The starting design was a 112-residue nanobody that lay side-on against a peptidylprolyl isomerase from Hexamita inflata, using its framework as well as its CDR loops. Structures and shifts in binding all came from computation, and none was measured.

Target: MISLILALQAEVVKTVVTEGNGVDYPKEGQMVTVDYIGILNNEEQIKVDTSEYGTALTIKLGQSWVMPGWDLCIAQMSLGEKAKCVIPNELTLGERFGKFDVIYEFTLTKIE

Starting nanobody: EVQLVESGGGLVQAGGSLRLSCVASGITVDNNPIAWYRQPPGNERDWVATINSGEITYADSVKGRFTVSRDNAKNTLYLQMNSLEPEDTATYYCWDFQYGIWGQGTLVTVSS

Residues are numbered sequentially along each chain, without an antibody numbering scheme. The target's loop residue W65 was the hub, surrounded by the nanobody's P33, W47, T50, N52, T57 and F97. Framework residues Y37, R45 and W102 rested against target T55, while CDR3 touched target L57, I59 and V66 and reached R96 through backbone hydrogen bonds. This design was the first template, meaning the best design so far, from which each candidate was made and against which it was judged.

Q98→L, in CDR3, was predicted to diminish binding sharply. The glutamine had hydrogen-bonded to target R96 through its backbone, and with leucine the nanobody could not be placed reliably. Leucine offers the same backbone, so the contacts do not explain the loss.

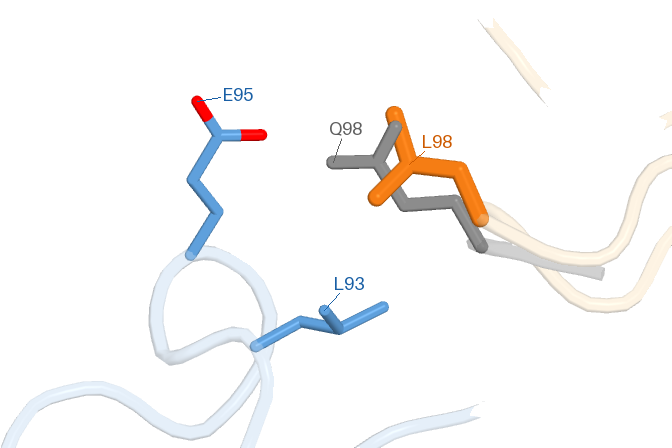
Q98→L near target L93 and E95, with the old side chain in gray, the new one in orange and the target's residues in blue. In every panel, a dashed line is a polar contact in that particular model; the discussion ignores those that don't recur across predictions.

N52→S, in CDR2, came out far behind in the prediction. The asparagine had lain against target W65 while hydrogen-bonding to the backbone of target Q63. Serine left the binding mode uncertain, perhaps because it is too short to do both jobs.

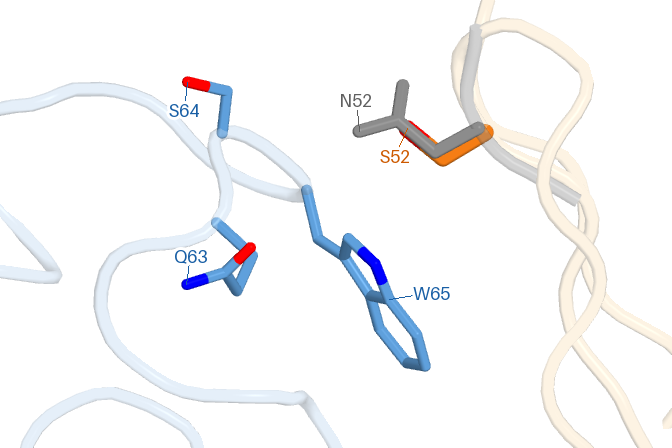
N52→S beside target Q63, S64 and W65.

N52→L was also predicted to bind much worse, again without a dependable placement. Leucine is close to asparagine in size, but its side chain cannot hydrogen-bond to target Q63. Together with the serine result, this suggested that the position needed both reach and polarity.

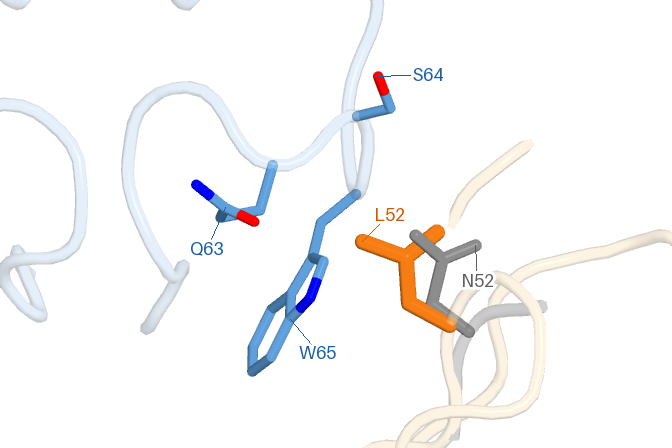
N52→L laid onto the template's pose, with target Q63, S64 and W65.

T57→D, also in CDR2, was predicted to boost binding. The threonine had touched only target W65. Aspartate kept that contact and added a salt bridge to K60 on a neighboring target strand, while the nanobody's Q98 settled against target L93. Pairing the lysine with an opposite charge was the likely benefit, and this candidate became the template.

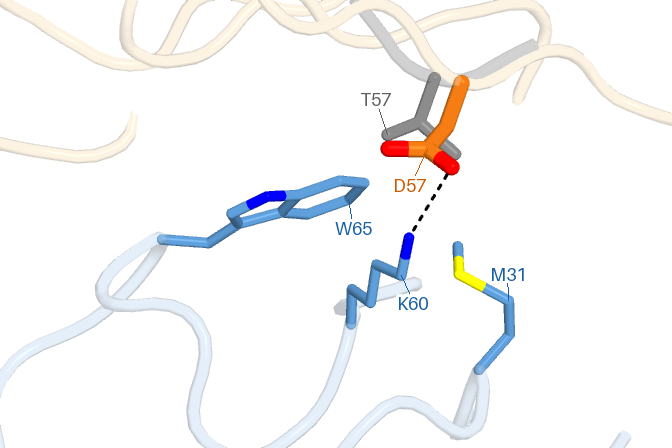
T57→D with target M31, K60 and W65.

With F97→T, in CDR3, the nanobody fell far behind in the prediction. The phenyl ring had covered a hydrophobic patch made of target L57, I59, W65 and V66. Threonine instead hydrogen-bonded to the W65 backbone, and the nanobody's Q98 found the target's S64 backbone and V66. These new contacts apparently could not replace a buried ring.

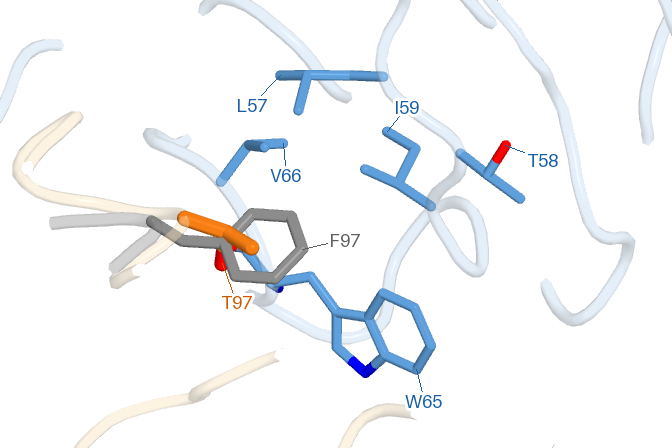
F97→T among target L57, T58, I59, W65 and V66.

T50→P/D57→T/Q98→F was predicted to bind far worse and gave no trustworthy arrangement of the complex. It removed the salt bridge to target K60, put a backbone-constraining proline where threonine had touched target W65, and brought a bulky ring to the position beside target L93. Their separate shares of the loss could not be told.

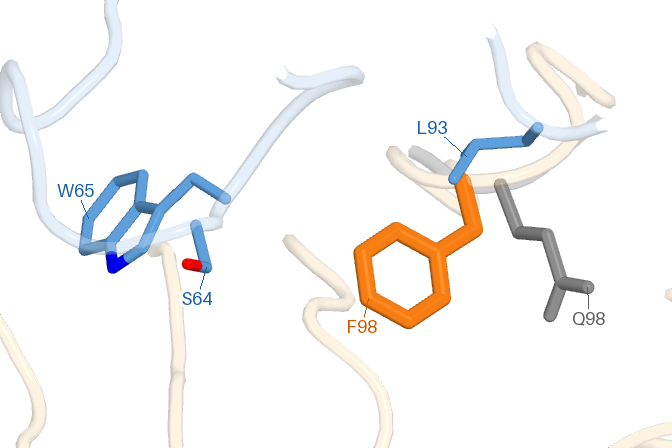
Q98→F with target S64, W65 and L93.

A large drop in binding was predicted for D57→G/F97→L/Y99→P, whose position on the target was likewise unresolved. The charge facing target K60 and the ring on the hydrophobic patch disappeared together. Y99 had only grazed target E95 and R96, though proline there might have distorted CDR3.

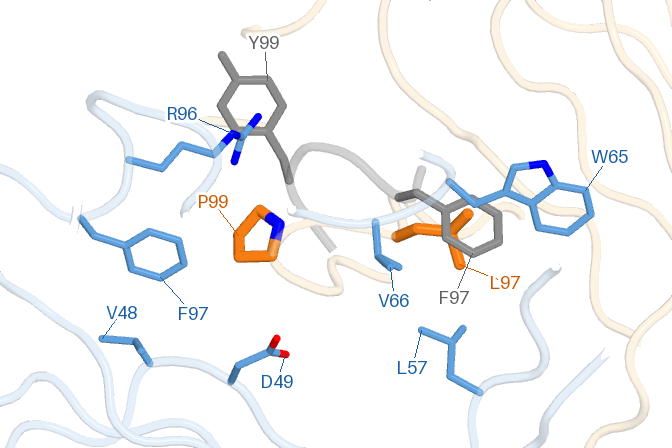
F97→L and Y99→P with target residues including D49, L57, W65, V66 and R96.

N52→G/F97→L/G100→F came out well behind in the prediction. Glycine 52 gave up the contacts with target Q63 and W65, leucine 97 kept target L57 and W65 but lost I59 and V66, and the nanobody's D57 no longer leaned on target K60. Meanwhile, the new F100 reached target Y36, D49, L57 and W70, so the candidate mixed lost contacts with gained ones.

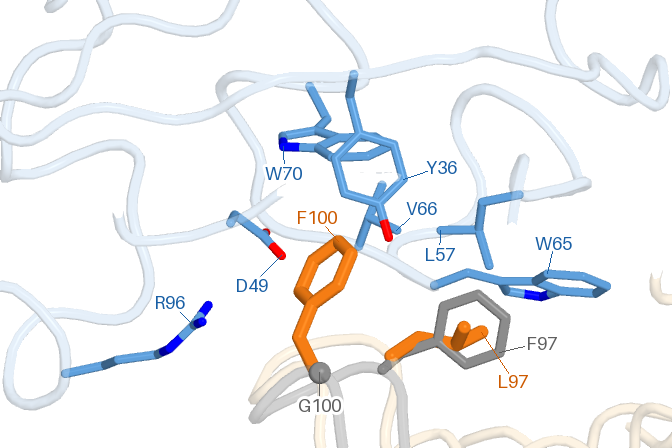
F97→L and G100→F with target Y36, D49, L57, W65, V66, W70 and R96.

G100→F alone was predicted to bind better. Glycine had merely brushed target R96, whereas the ring nestled among target Y36, D49, L57 and W70. Filling this largely aromatic pocket evidently outweighed the loss of the contact between the nanobody's Q98 and target L93. The previous failure therefore pointed to the changes at 52 and 97, singly or together. F100 was carried into the template.

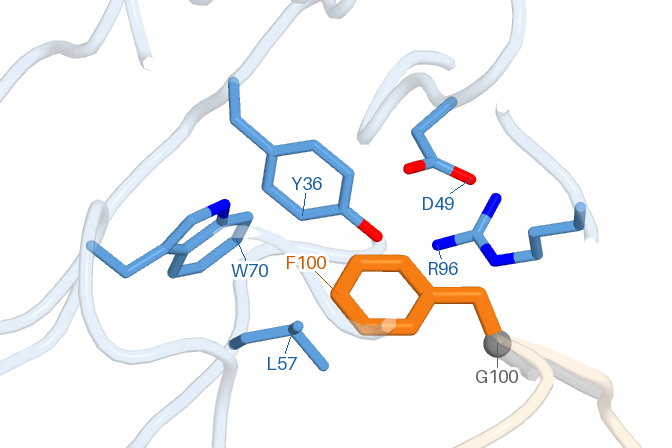
G100→F among target Y36, D49, L57, W70 and R96.

T28→D/F97→Y/Q98→L came out ahead in the prediction and became the template. Tyrosine 97 stayed against target I59 and W65, gave up V66 and gained a hydrogen bond to the backbone of target T58, presumably through its hydroxyl. Where glutamine had only skimmed target R96, leucine 98 made a backbone hydrogen bond to it and rested on target L93. Position 28, in CDR1, had no lasting contact before or after. No single change could be credited, but the leucine that had been so costly in the starting design was acceptable in this setting.

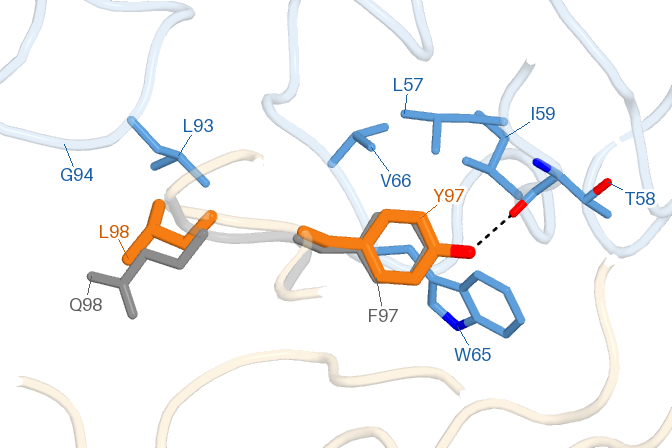
F97→Y and Q98→L with target L57, T58, I59, W65, V66, L93 and G94.

L98→N left predicted binding about the same, and the template kept its leucine. Asparagine lost the contact with target L93 but preserved the backbone hydrogen bond to target R96, suggesting that the nonpolar contact added little.

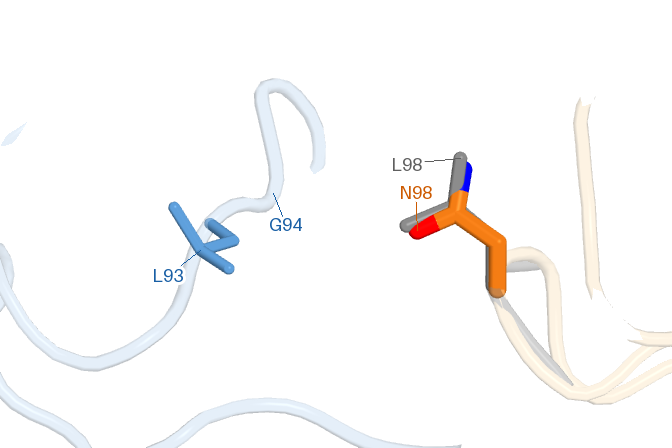
L98→N near target L93 and G94.

Y97→G was predicted to diminish binding greatly. Without the ring and its hydrogen bond to target T58, the residue made only glancing contact with target W65, V66 and M67. The rest of CDR3 shifted: L98 moved onto target V66 and ceded its hydrogen bond with target R96 to Y99, while F100 traded target Y36 for M67. The nanobody's D57 also lost its close fit against target K60. The ring thus seemed to position its neighbors as well as cover the patch.

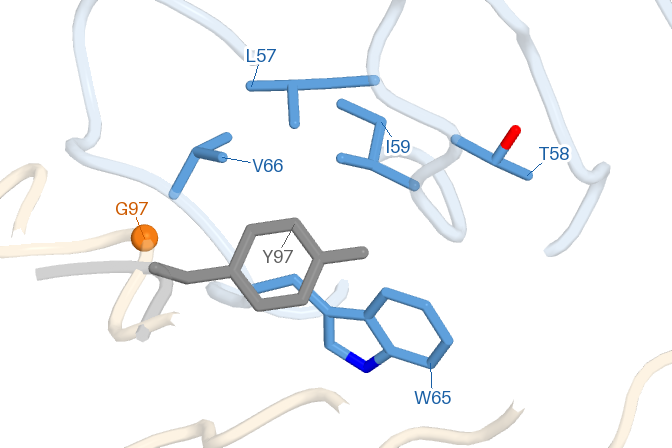
Y97→G with target L57, T58, I59, W65 and V66.

D57→Y came out behind in the prediction. Tyrosine still touched target K60 and W65 but could not form the salt bridge, and the nanobody's Y37 lost contact with target L57. Charge appeared to be worth more than bulk here.

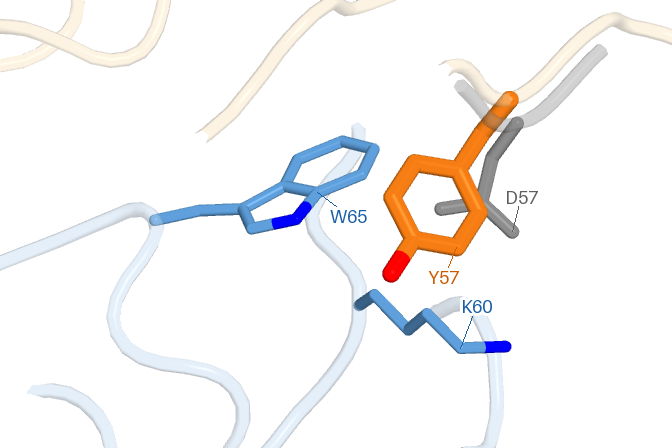
D57→Y beside target K60 and W65.

F100→M was predicted to bind worse. By this stage the phenyl ring touched target R96 as well as Y36, D49, L57 and W70, and methionine retained all but L57. A flexible chain probably filled the pocket less completely than a broad, flat ring.

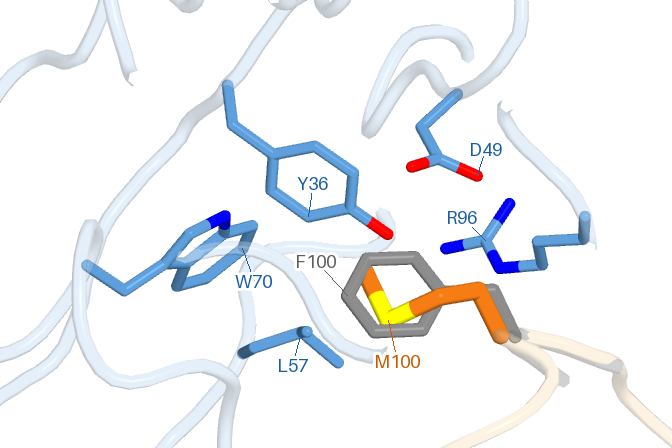
F100→M among target Y36, D49, L57, W70 and R96.

For Y97→T, the prediction was much worse binding. Threonine again hydrogen-bonded to the backbone of target W65, abandoning the tyrosine's contacts with target T58 and I59. As with glycine, the nanobody's L98 moved to target V66 and its Y99 bonded to target R96, consistent with the loop rearranging around a missing ring.

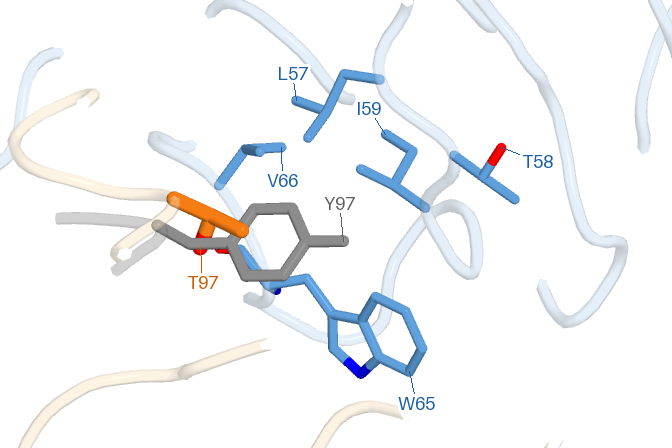
Y97→T with target L57, T58, I59, W65 and V66.

D57→H/Y97→F/F100→K landed far behind in the prediction. Histidine touched target K60 and W65 without a salt bridge, and phenylalanine 97 lay on target L57, I59 and W65 without bonding to T58. Lysine 100 paired with target D49, but lost target L57 and brought its positive charge close to target R96. Framework residues E44 and R45 also let go of target G54. The blame could not be divided, but a new salt bridge did not rescue the combination.

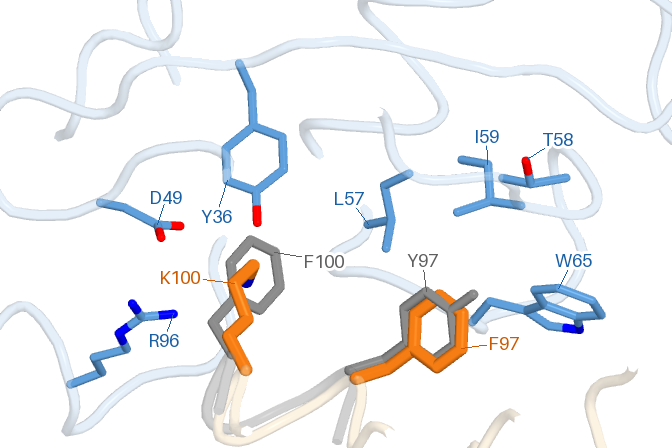
F100→K and Y97→F with target Y36, D49, L57, T58, I59, W65 and R96.

N52→I/D57→Y/Y97→D was predicted to diminish binding severely, and no convincing binding mode emerged. It removed the amide that bonded to target Q63 and the charge that paired with target K60, and replaced the ring over target I59 and W65 with a carboxylate. Each change was a plausible liability, though only D57→Y had been tried alone.

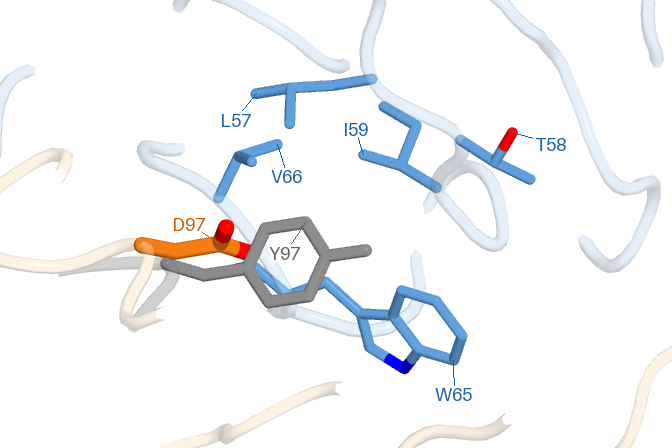
Y97→D laid onto the template's pose, with target L57, T58, I59, W65 and V66.

F100→S was predicted to bind worse. Serine hydrogen-bonded to target D49 and R96 but left target Y36, L57 and W70 untouched, and the nanobody's Y37 slipped off L57. Satisfying the pocket's charged residues seemed less valuable than filling it.

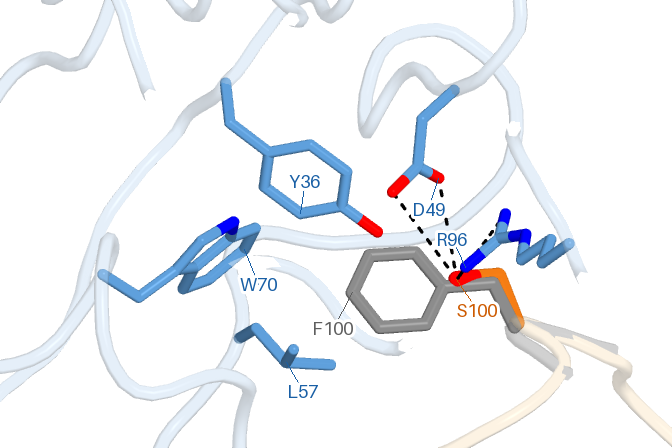
F100→S among target Y36, D49, L57, W70 and R96.

T50→W, in CDR2, came out behind in the prediction. Tryptophan touched target W65 as threonine had, but the nanobody's P33 lost W65, its N52 lost the hydrogen bond to target Q63, and its Y37 lost target L57. The large ring probably crowded an already well-enclosed spot.

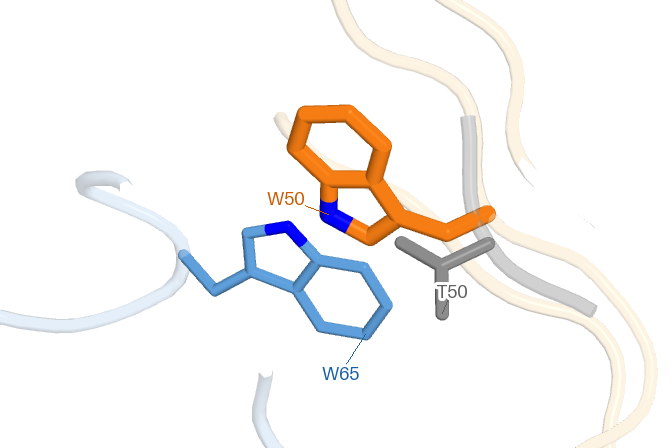
T50→W beside target W65.

The best design overall was the template carrying T28→D/T57→D/F97→Y/Q98→L/G100→F. It was predicted to bind far better than the starting nanobody, with a confidently modelled interface.

Final nanobody: EVQLVESGGGLVQAGGSLRLSCVASGIDVDNNPIAWYRQPPGNERDWVATINSGEIDYADSVKGRFTVSRDNAKNTLYLQMNSLEPEDTATYYCWDYLYFIWGQGTLVTVSS

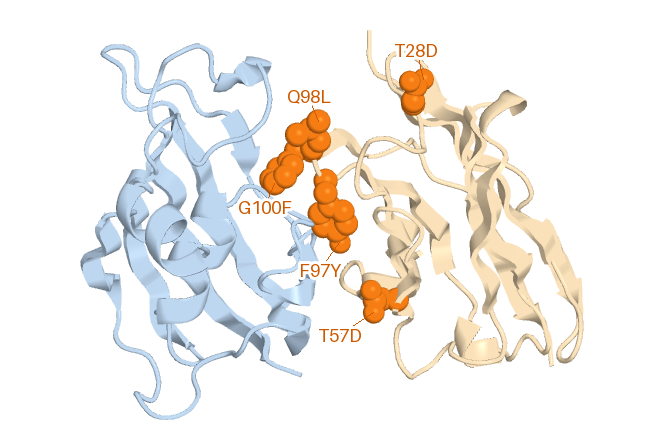
The whole final complex, with the target in pale blue, the nanobody in pale orange and the side chains that differ from the start as orange spheres.

Against this target, the predictions favored aromatic rings at two CDR3 positions. At 97, phenylalanine or tyrosine covered target I59 and W65, with tyrosine also bonding to the T58 backbone. At 100, phenylalanine filled the pocket of target Y36, D49, L57, W70 and R96 better than glycine, methionine or serine. In CDR2, they favored aspartate at 57 to pair with target K60, asparagine at 52 to reach the target's Q63 backbone, and a compact threonine at 50 beside W65. Position 98 depended on context, accepting leucine or asparagine once the rest of the final design was in place. The nanobody's P33 and framework residues Y37, E44, R45, W47 and W102, along with W95, supplied the rest of the interface, but were never varied.

The predictions argued against shrinking either ring, giving up the charge at 57, replacing the amide at 52, or adding bulk beside target W65 at position 50. Where a small polar side chain replaced a buried ring, its new hydrogen bonds never made up the computed loss.